Mutating a nanobody against a RelE/StbE family toxin

The target is a bacterial RelE/StbE family addiction module toxin: MPLTDTIIYDSICVMEKKYSVVLTAKTKKMIRKMPVEIQDVFTLLVEDIKQNGAILKNWRNFSALGKNKYHCHLKYNWVACWIWEKGTFIVEIYYAGSRENAPY

The starting nanobody, numbered sequentially along its chain: EVQLLESGGGEVQPGGSLRLSCAASGFTIRKADMSWYRQAPGKQREWVSIIDFRGGTNYAESVKGRFTISRDNAKNTLYLQMSSLRAEDTAVYYCARVLVGADDYASEDDVAYWGQGTLVTVKP

The predicted pose of the binder on its target:
């Protein structure tokens, strides 16, 4: 197969391996309330999800919460929680805030 | 404390050019997604351009090809180079830090911190 197959394959590979991160209006409000230092760490989390998906074992205290839900610690007592259905390329972060108020 | 301070606004003739600057303090601009917004008199504030954490850029259709967003991480400063200016570009321009992970940059809900604004007037 000529150059067309190579181009199509490369495009499919790049597009299929990128994840999208979705934030609800509620979660956006939570993020704005975090100290800017924690927002910097949250930026790194989102970029890591976009590149590597929802399973981020290299993140502090990463664990599954059940029902396609996951969490990790950002820094100090700040955490993030997300939902991802296996086989999809959309990850929704539904919580970013203090551990005390986390939905688990 | 986070501050975003815009400068470089002024009066310009149609077809002219201006460069806007936004000095950031309280965070490192390299760690952020940064945007420009603008608000014309009597209109809603609208998104103009973004430069993301990785240096990727995007533009509103109305400014594509005429405006260039950039940053200088050493000076902690965001820029908007505007050229081929038109009367419709008259607005107060705002520097903003936006939330990471938002794929819709058109909404003010995606902004974490706003600058004070700088006025650009393109004379008819």
């Amino acid at each position: 197969m000529p150059l067309t197959d190579t181009i199509i394959y490369d495009s499919i590979c790049v597009m299929e391996k990128k994840y999208s991160v979705v934030l609800t209006a509620k979660t956006k409000k939570m993020i704005r309330k975090m100290p800017v230092e924690i927002q910097d760490v949250f930026t790194l989390l989102v970029e890591d999800i976009k590149q590597n998906g929802a399973i981020l074992k290299n993140w502090r205290n990463f664990s599954a919460l059940g029902k396609n839900k996951y969490h990790c610690h950002l820094k100090y007592n700040w955490v993030a929680c997300w939902i991802w259905e296996k086989g999809t390329f959309i990850v929704e972060i539904y919580y970013a805030g203090s551990r005390e108020n986390a939905p688990y | 404390e986070v501050q975003l301070l815009e400068s470089g606004g002024g009066e310009v003739q149609p077809g002219g050019s201006l460069r806007l600057s936004c000095a950031a303090s309280g965070f490192t601009i390299r760690k952020a997604d940064m945007s420009w917004y603008r608000q014309a008199p009597g209109k809603q504030r609208e998104w103009v351009s973004i430069i993301d954490f990785r240096g990727g850029t995007n533009y509103a259709e109305s400014v594509k090809g005429r405006f260039t967003i950039s940053r200088d991480n050493a000076k902690n400063t965001l820029y908007l180079q505007m050229s081929s200016l038109r009367a419709e570009d008259t607005a107060v321009y705002y520097c903003a830090r936006v939330l990471v992970g938002a794929d819709d940059y058109a909404s003010e809900d995606d902004v974490a911190y706003w600058g004070q604004g700088t006025l650009v007037t393109v004379k008819p």

All structures and binding changes here come from a computational model judging predicted interfaces, not from measurements.

Design 1. L99, in the binder's CDR3 loop, rests against target K28 and I31. Does L99N make the binder–target association less stable?

Prediction: Yes, far less stable, so the starting nanobody remains the incumbent, or best design so far. The model finds no reliable placement for the variant. A polar amide is probably a poor substitute for leucine against I31 and the hydrocarbon stem of K28.

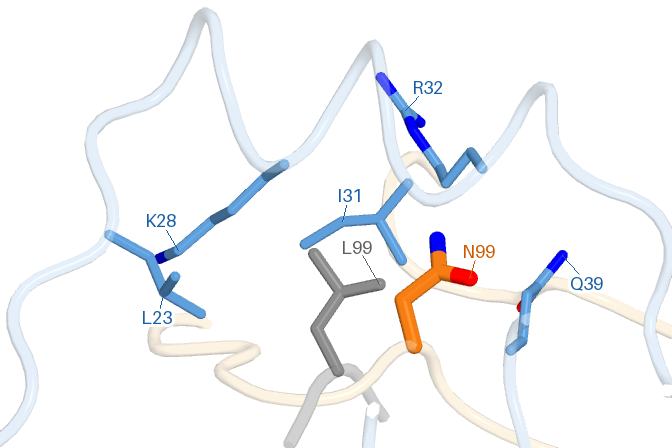
L99N, with the old side chain in gray, the new one in orange, and target L23, K28, I31, R32 and Q39 in blue. The close-ups each come from a single predicted structure, whose polar contacts are dashed; the text goes by what most predictions agree on, which may be fewer bonds.

Design 2. Y113 in CDR3 lies against target V36 and hydrogen-bonds to target Q39. If Y113F went into the binder, would the complex be more or less stable?

Prediction: Much less stable, with no dependable binding geometry. Phenylalanine keeps the ring but lacks the hydroxyl, which suggests that the bond to Q39 matters.

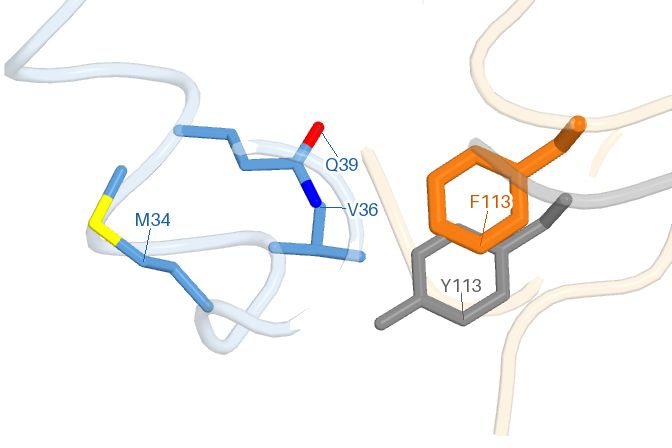
Y113F beside target M34, V36 and Q39.

Design 3. In CDR2, F53 contacts target T43, L44 and E47, while R54 forms a salt bridge with E47 and touches and hydrogen-bonds to target Q51. D103 in CDR3 grazes target V21 and K50. Is F53W+R54Q+D103L a gain, a loss or a wash?

Prediction: A large loss, and the variant cannot be placed with confidence. The bulkier ring or the missing positive charge could be responsible, but the three mutations cannot be judged separately.

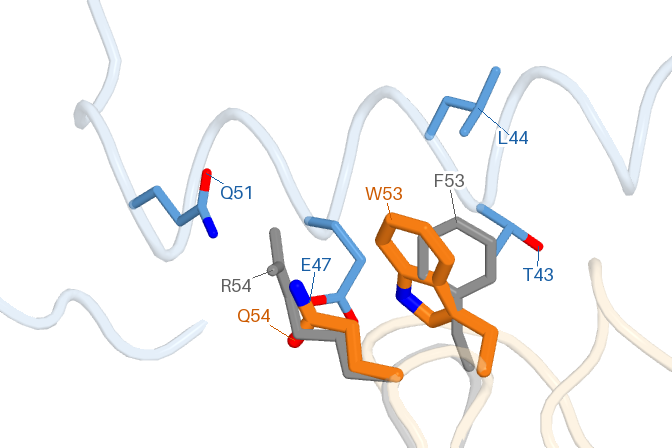
F53W+R54Q laid onto the incumbent's pose, with target T43, L44, E47 and Q51.

Design 4. Binder R54 engages both E47 and Q51 of the target. What does R54K do to affinity?

Prediction: It raises affinity, and this design becomes the incumbent. K54 keeps the salt bridge and lies against E47, giving up the contacts with Q51. Those appear dispensable, and lysine's more compact charged tip may suit the site better.

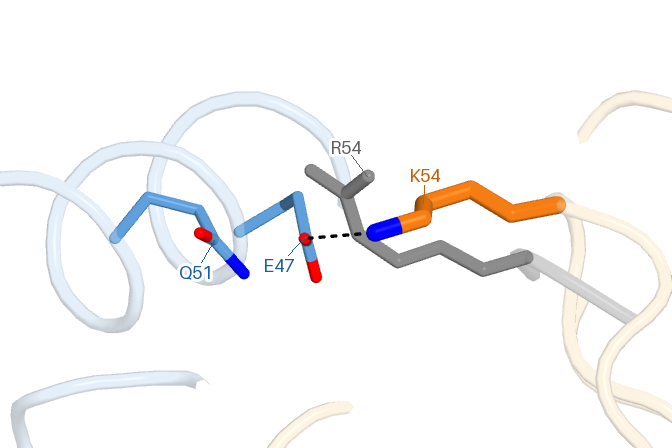
R54K with target E47 and Q51.

Design 5. Binder K54 pairs with target E47, whereas A106 and E108 in CDR3 make no lasting target contact. Is K54R+A106N+E108D worse at binding than the incumbent?

Prediction: Yes, it is worse. R54 still forms the salt bridge and touches target M15 and E47, while the other two positions stay out of contact. The contacts do not explain the drop, though it agrees with the preference for lysine in design 4.

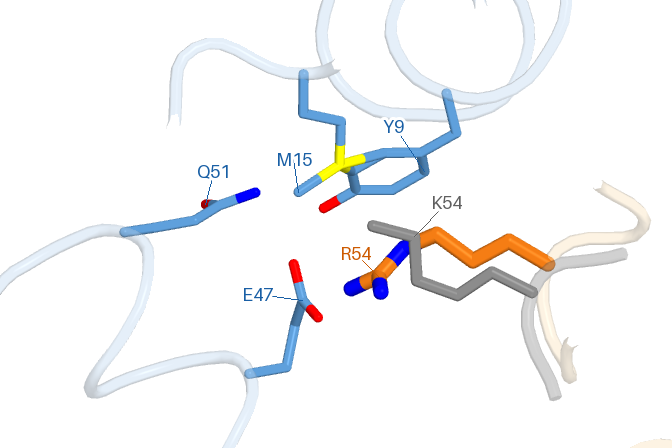
K54R among target Y9, M15, E47 and Q51.

Design 6. The incumbent's K54 sets a positive charge against target E47. How does the K54N variant bind by comparison?

Prediction: Far more weakly. N54 hydrogen-bonds to E47, and binder Y113 gains close contact with target Q39. A short, neutral side chain apparently cannot replace the salt bridge, even when it reaches the same partner.

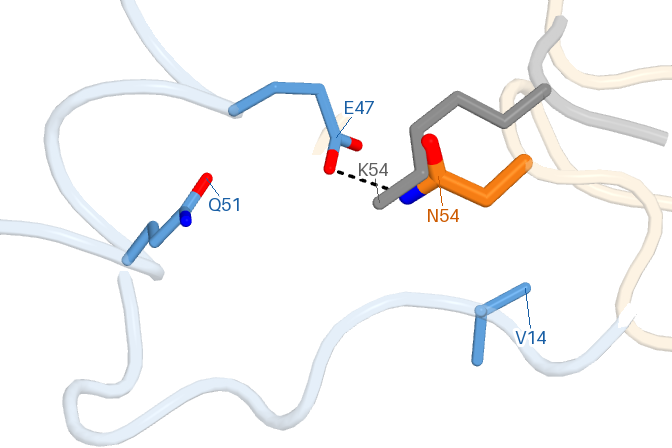
K54N with target V14, E47 and Q51.

Design 7. V100 in CDR3 sits against T43 and V46 on a target helix. Does V100M make the association less stable?

Prediction: No, it becomes more stable, and V100M joins R54K in the incumbent. M100 keeps V46 and trades T43 for target V21 and L23. The longer, flexible side chain probably covers this hydrophobic patch more fully than valine can.

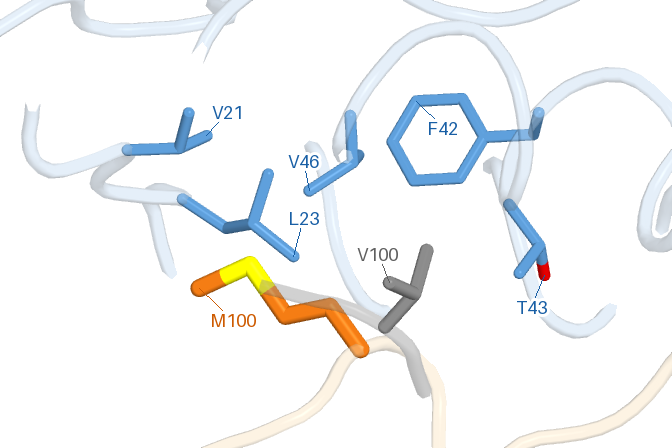
V100M with target V21, L23, F42, T43 and V46.

Design 8. Binder K54 bridges to target E47. In CDR3, V111 and A112 brush target R32, and A112 also skims target Q39. With K54D+V111A+A112D, would the complex be more or less stable?

Prediction: Far less stable, and no trustworthy arrangement emerges. Aspartate facing E47 would turn attraction into repulsion, a plausible cause, although the CDR3 mutations may contribute.

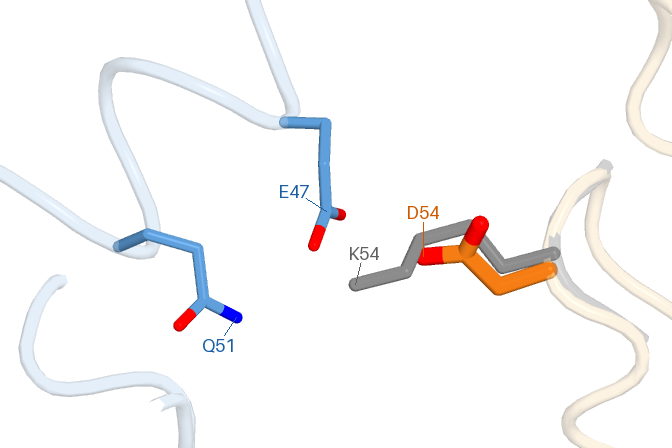
K54D laid onto the incumbent's pose, near target E47 and Q51.

Design 9. Binder V111 makes only glancing contact with target R32. A quick check on V111Y: gain, loss or wash?

Prediction: A large loss, leaving the binder's position uncertain. So faint a contact does not explain this. Perhaps the large ring disturbs the shape of CDR3.

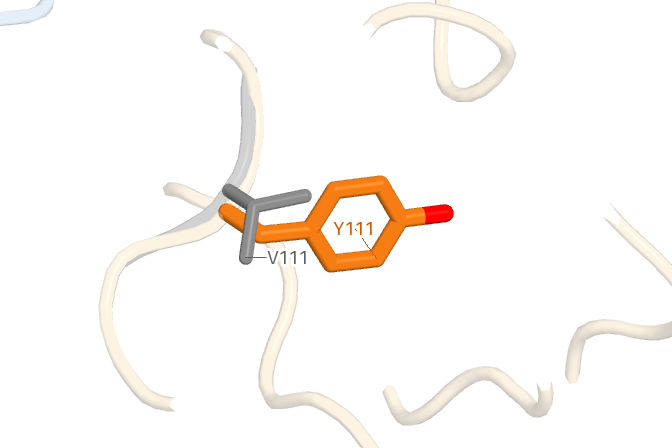
V111Y, with no target residue near enough to draw.

Design 10. T28 and I29 in CDR1, like E108 in CDR3, have no consistent contact with the target. What does T28A+I29V+E108D do to affinity?

Prediction: It raises affinity, and all three mutations pass into the incumbent. None of the new residues touches the target steadily either, so the contacts offer no explanation. An effect on loop shape is possible, but no single mutation can be credited.

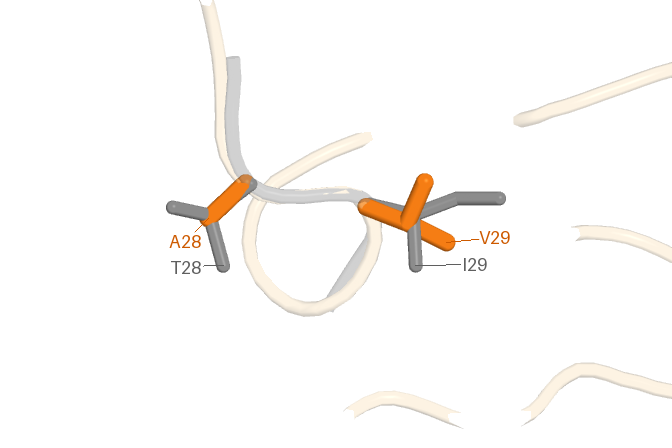
T28A+I29V, with no target residue close enough to show.

Design 11. F27 in CDR1 leans on target V36, and binder M100 covers target V21, L23 and V46. Binder D109 lies against target K28, forms a salt bridge with it, and makes a backbone hydrogen bond with target R32. Is F27Y+M100W+D109Q worse at binding than the incumbent?

Prediction: Yes, far worse, with no convincing docked structure. Tryptophan may crowd the hydrophobic patch, and glutamine lacks the charge to pair with K28, but each mutation's share is unknown.

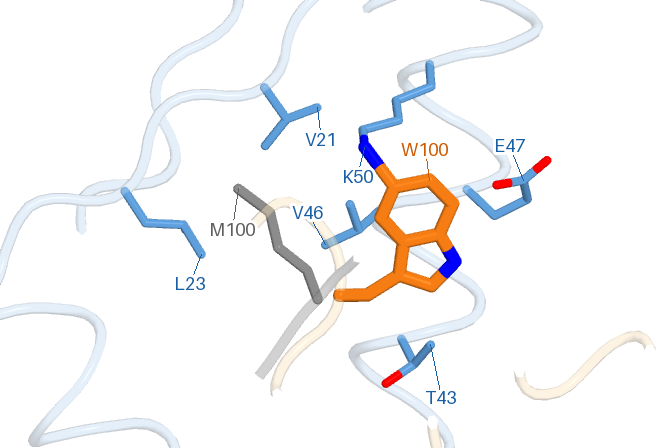
M100W with target V21, L23, T43, V46, E47 and K50.

Design 12. K31 in CDR1 rests against target D40. How does the K31Y variant bind compared with the incumbent?

Prediction: Much more weakly, and the model cannot settle on a placement. A flexible, positive side chain probably suits the acidic D40 better than a bulky, neutral ring does.

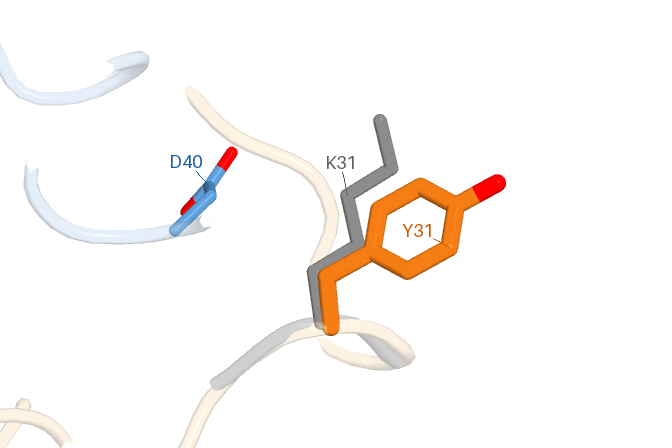
K31Y laid onto the incumbent's pose, beside target D40.

Design 13. Binder F53 lies across target T43, L44 and E47. Does F53Y make the association less stable?

Prediction: Yes, much less stable, with no reliable contacts to inspect. The added hydroxyl may lack room against the helix, or be buried without a suitable partner. Together with design 2, this warns against treating phenylalanine and tyrosine as interchangeable.

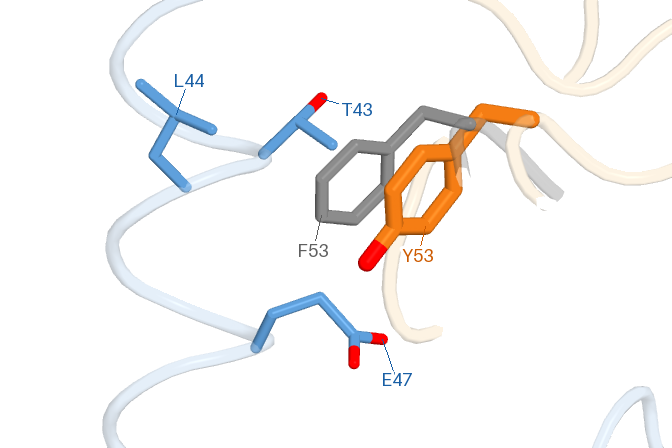
F53Y with target T43, L44 and E47.

Design 14. Binder V111 only just reaches target R32. If V111E went in, would the complex be more or less stable?

Prediction: Far less stable. Glutamate might seem a natural partner for arginine, yet no credible complex results. Since tyrosine also fares badly here, valine may serve mainly to support the loop's conformation.

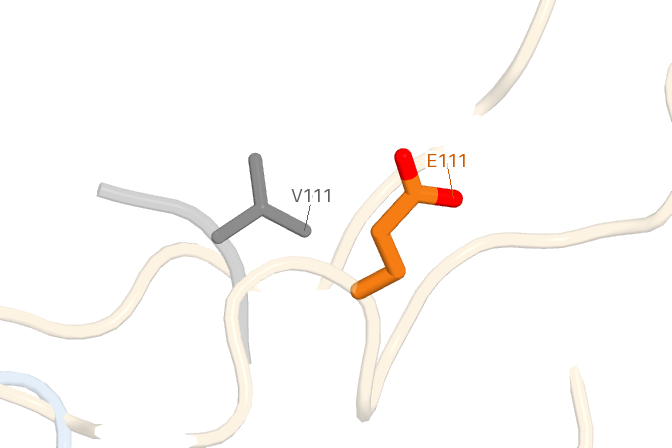
V111E laid onto the incumbent's pose, with no target residue near enough to draw.

Design 15. Binder M100 contacts target V21, L23 and V46. Is the reversion M100V a gain, a loss or a wash?

Prediction: A loss. V100 touches L23 and V46 but misses V21. Elsewhere, binder L99 gains contact with target R32, and binder D109 loses its salt bridge to target K28. As in design 7, methionine's reach seems to matter.

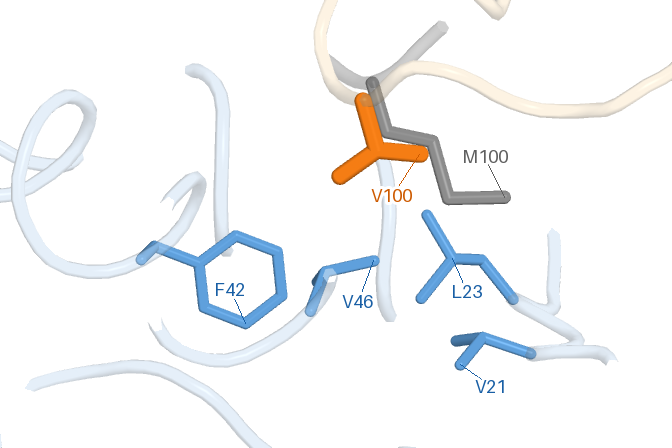
M100V with target V21, L23, F42 and V46.

Design 16. Binder K31 sits against target D40. What does K31R do to affinity?

Prediction: It leaves affinity about the same, and the incumbent keeps K31. R31 also rests on D40, suggesting that either long, positive side chain can serve where tyrosine does not.

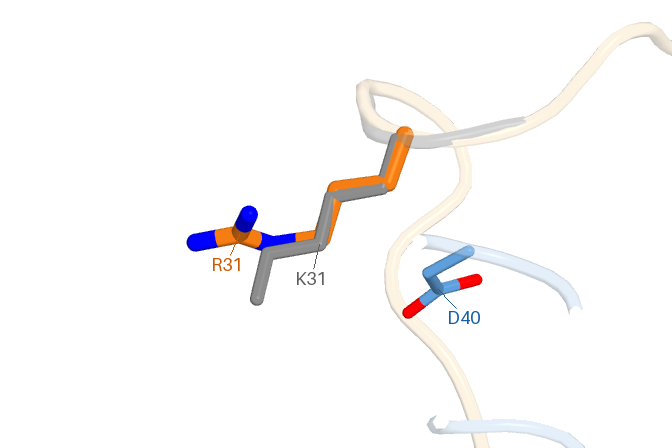
K31R beside target D40.

Design 17. A102 in CDR3 has no persistent target contact. Is A102G worse at binding than the incumbent?

Prediction: No, it is roughly equivalent, and the incumbent stands. G102 merely grazes target K50, so the lost methyl group probably contributes little.

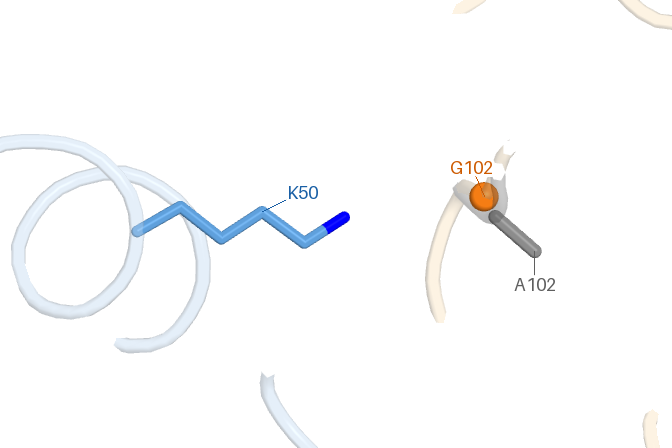
A102G near target K50.

The best design overall carries T28A+I29V+R54K+V100M+E108D and is predicted to bind far better than the starting nanobody, through a confidently modelled interface. Its sequence is: EVQLLESGGGEVQPGGSLRLSCAASGFAVRKADMSWYRQAPGKQREWVSIIDFKGGTNYAESVKGRFTISRDNAKNTLYLQMSSLRAEDTAVYYCARVLMGADDYASDDDVAYWGQGTLVTVKP

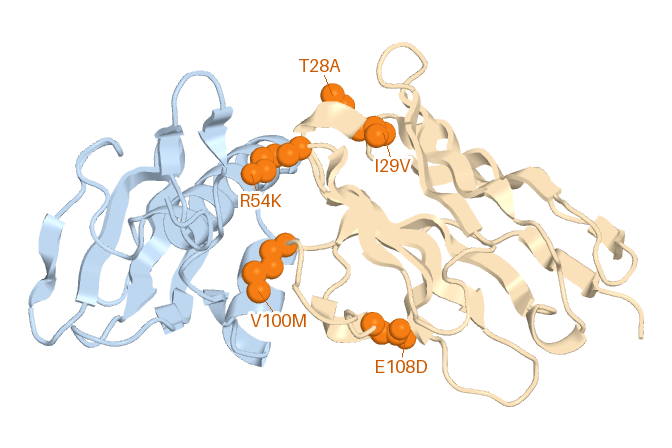
The whole final complex, with the target in pale blue, the binder in pale orange and the side chains that differ from the start as orange spheres.

The predictions favor a binder with closely fitted hydrophobic side chains: L99 against target K28 and I31, F53 across target T43, L44 and E47, and a long, flexible M100 reaching target V21, L23 and V46. Binder V2, F27 and Y113 gather around target V36, and position 113 does better with the hydroxyl that can bond to target Q39.

They also favor complementary charges. Target E47 calls for a positive residue at binder position 54, with lysine ahead of arginine, while target D40 accepts either at binder position 31. Salt bridges join binder R97 to target D40, and binder D109 and D110 to target K28. Backbone hydrogen bonds link binder G101 and D109 to target K50 and R32, respectively. None of these last four binder positions is tested alone.

The modelled results argue against adding polarity at binder positions 53 and 99, removing the positive charge at 31 or 54, and putting a bulky or acidic residue in place of V111. They favor keeping A28, V29 and D108 as a set, since loop residues with little or no target contact can still change predicted binding.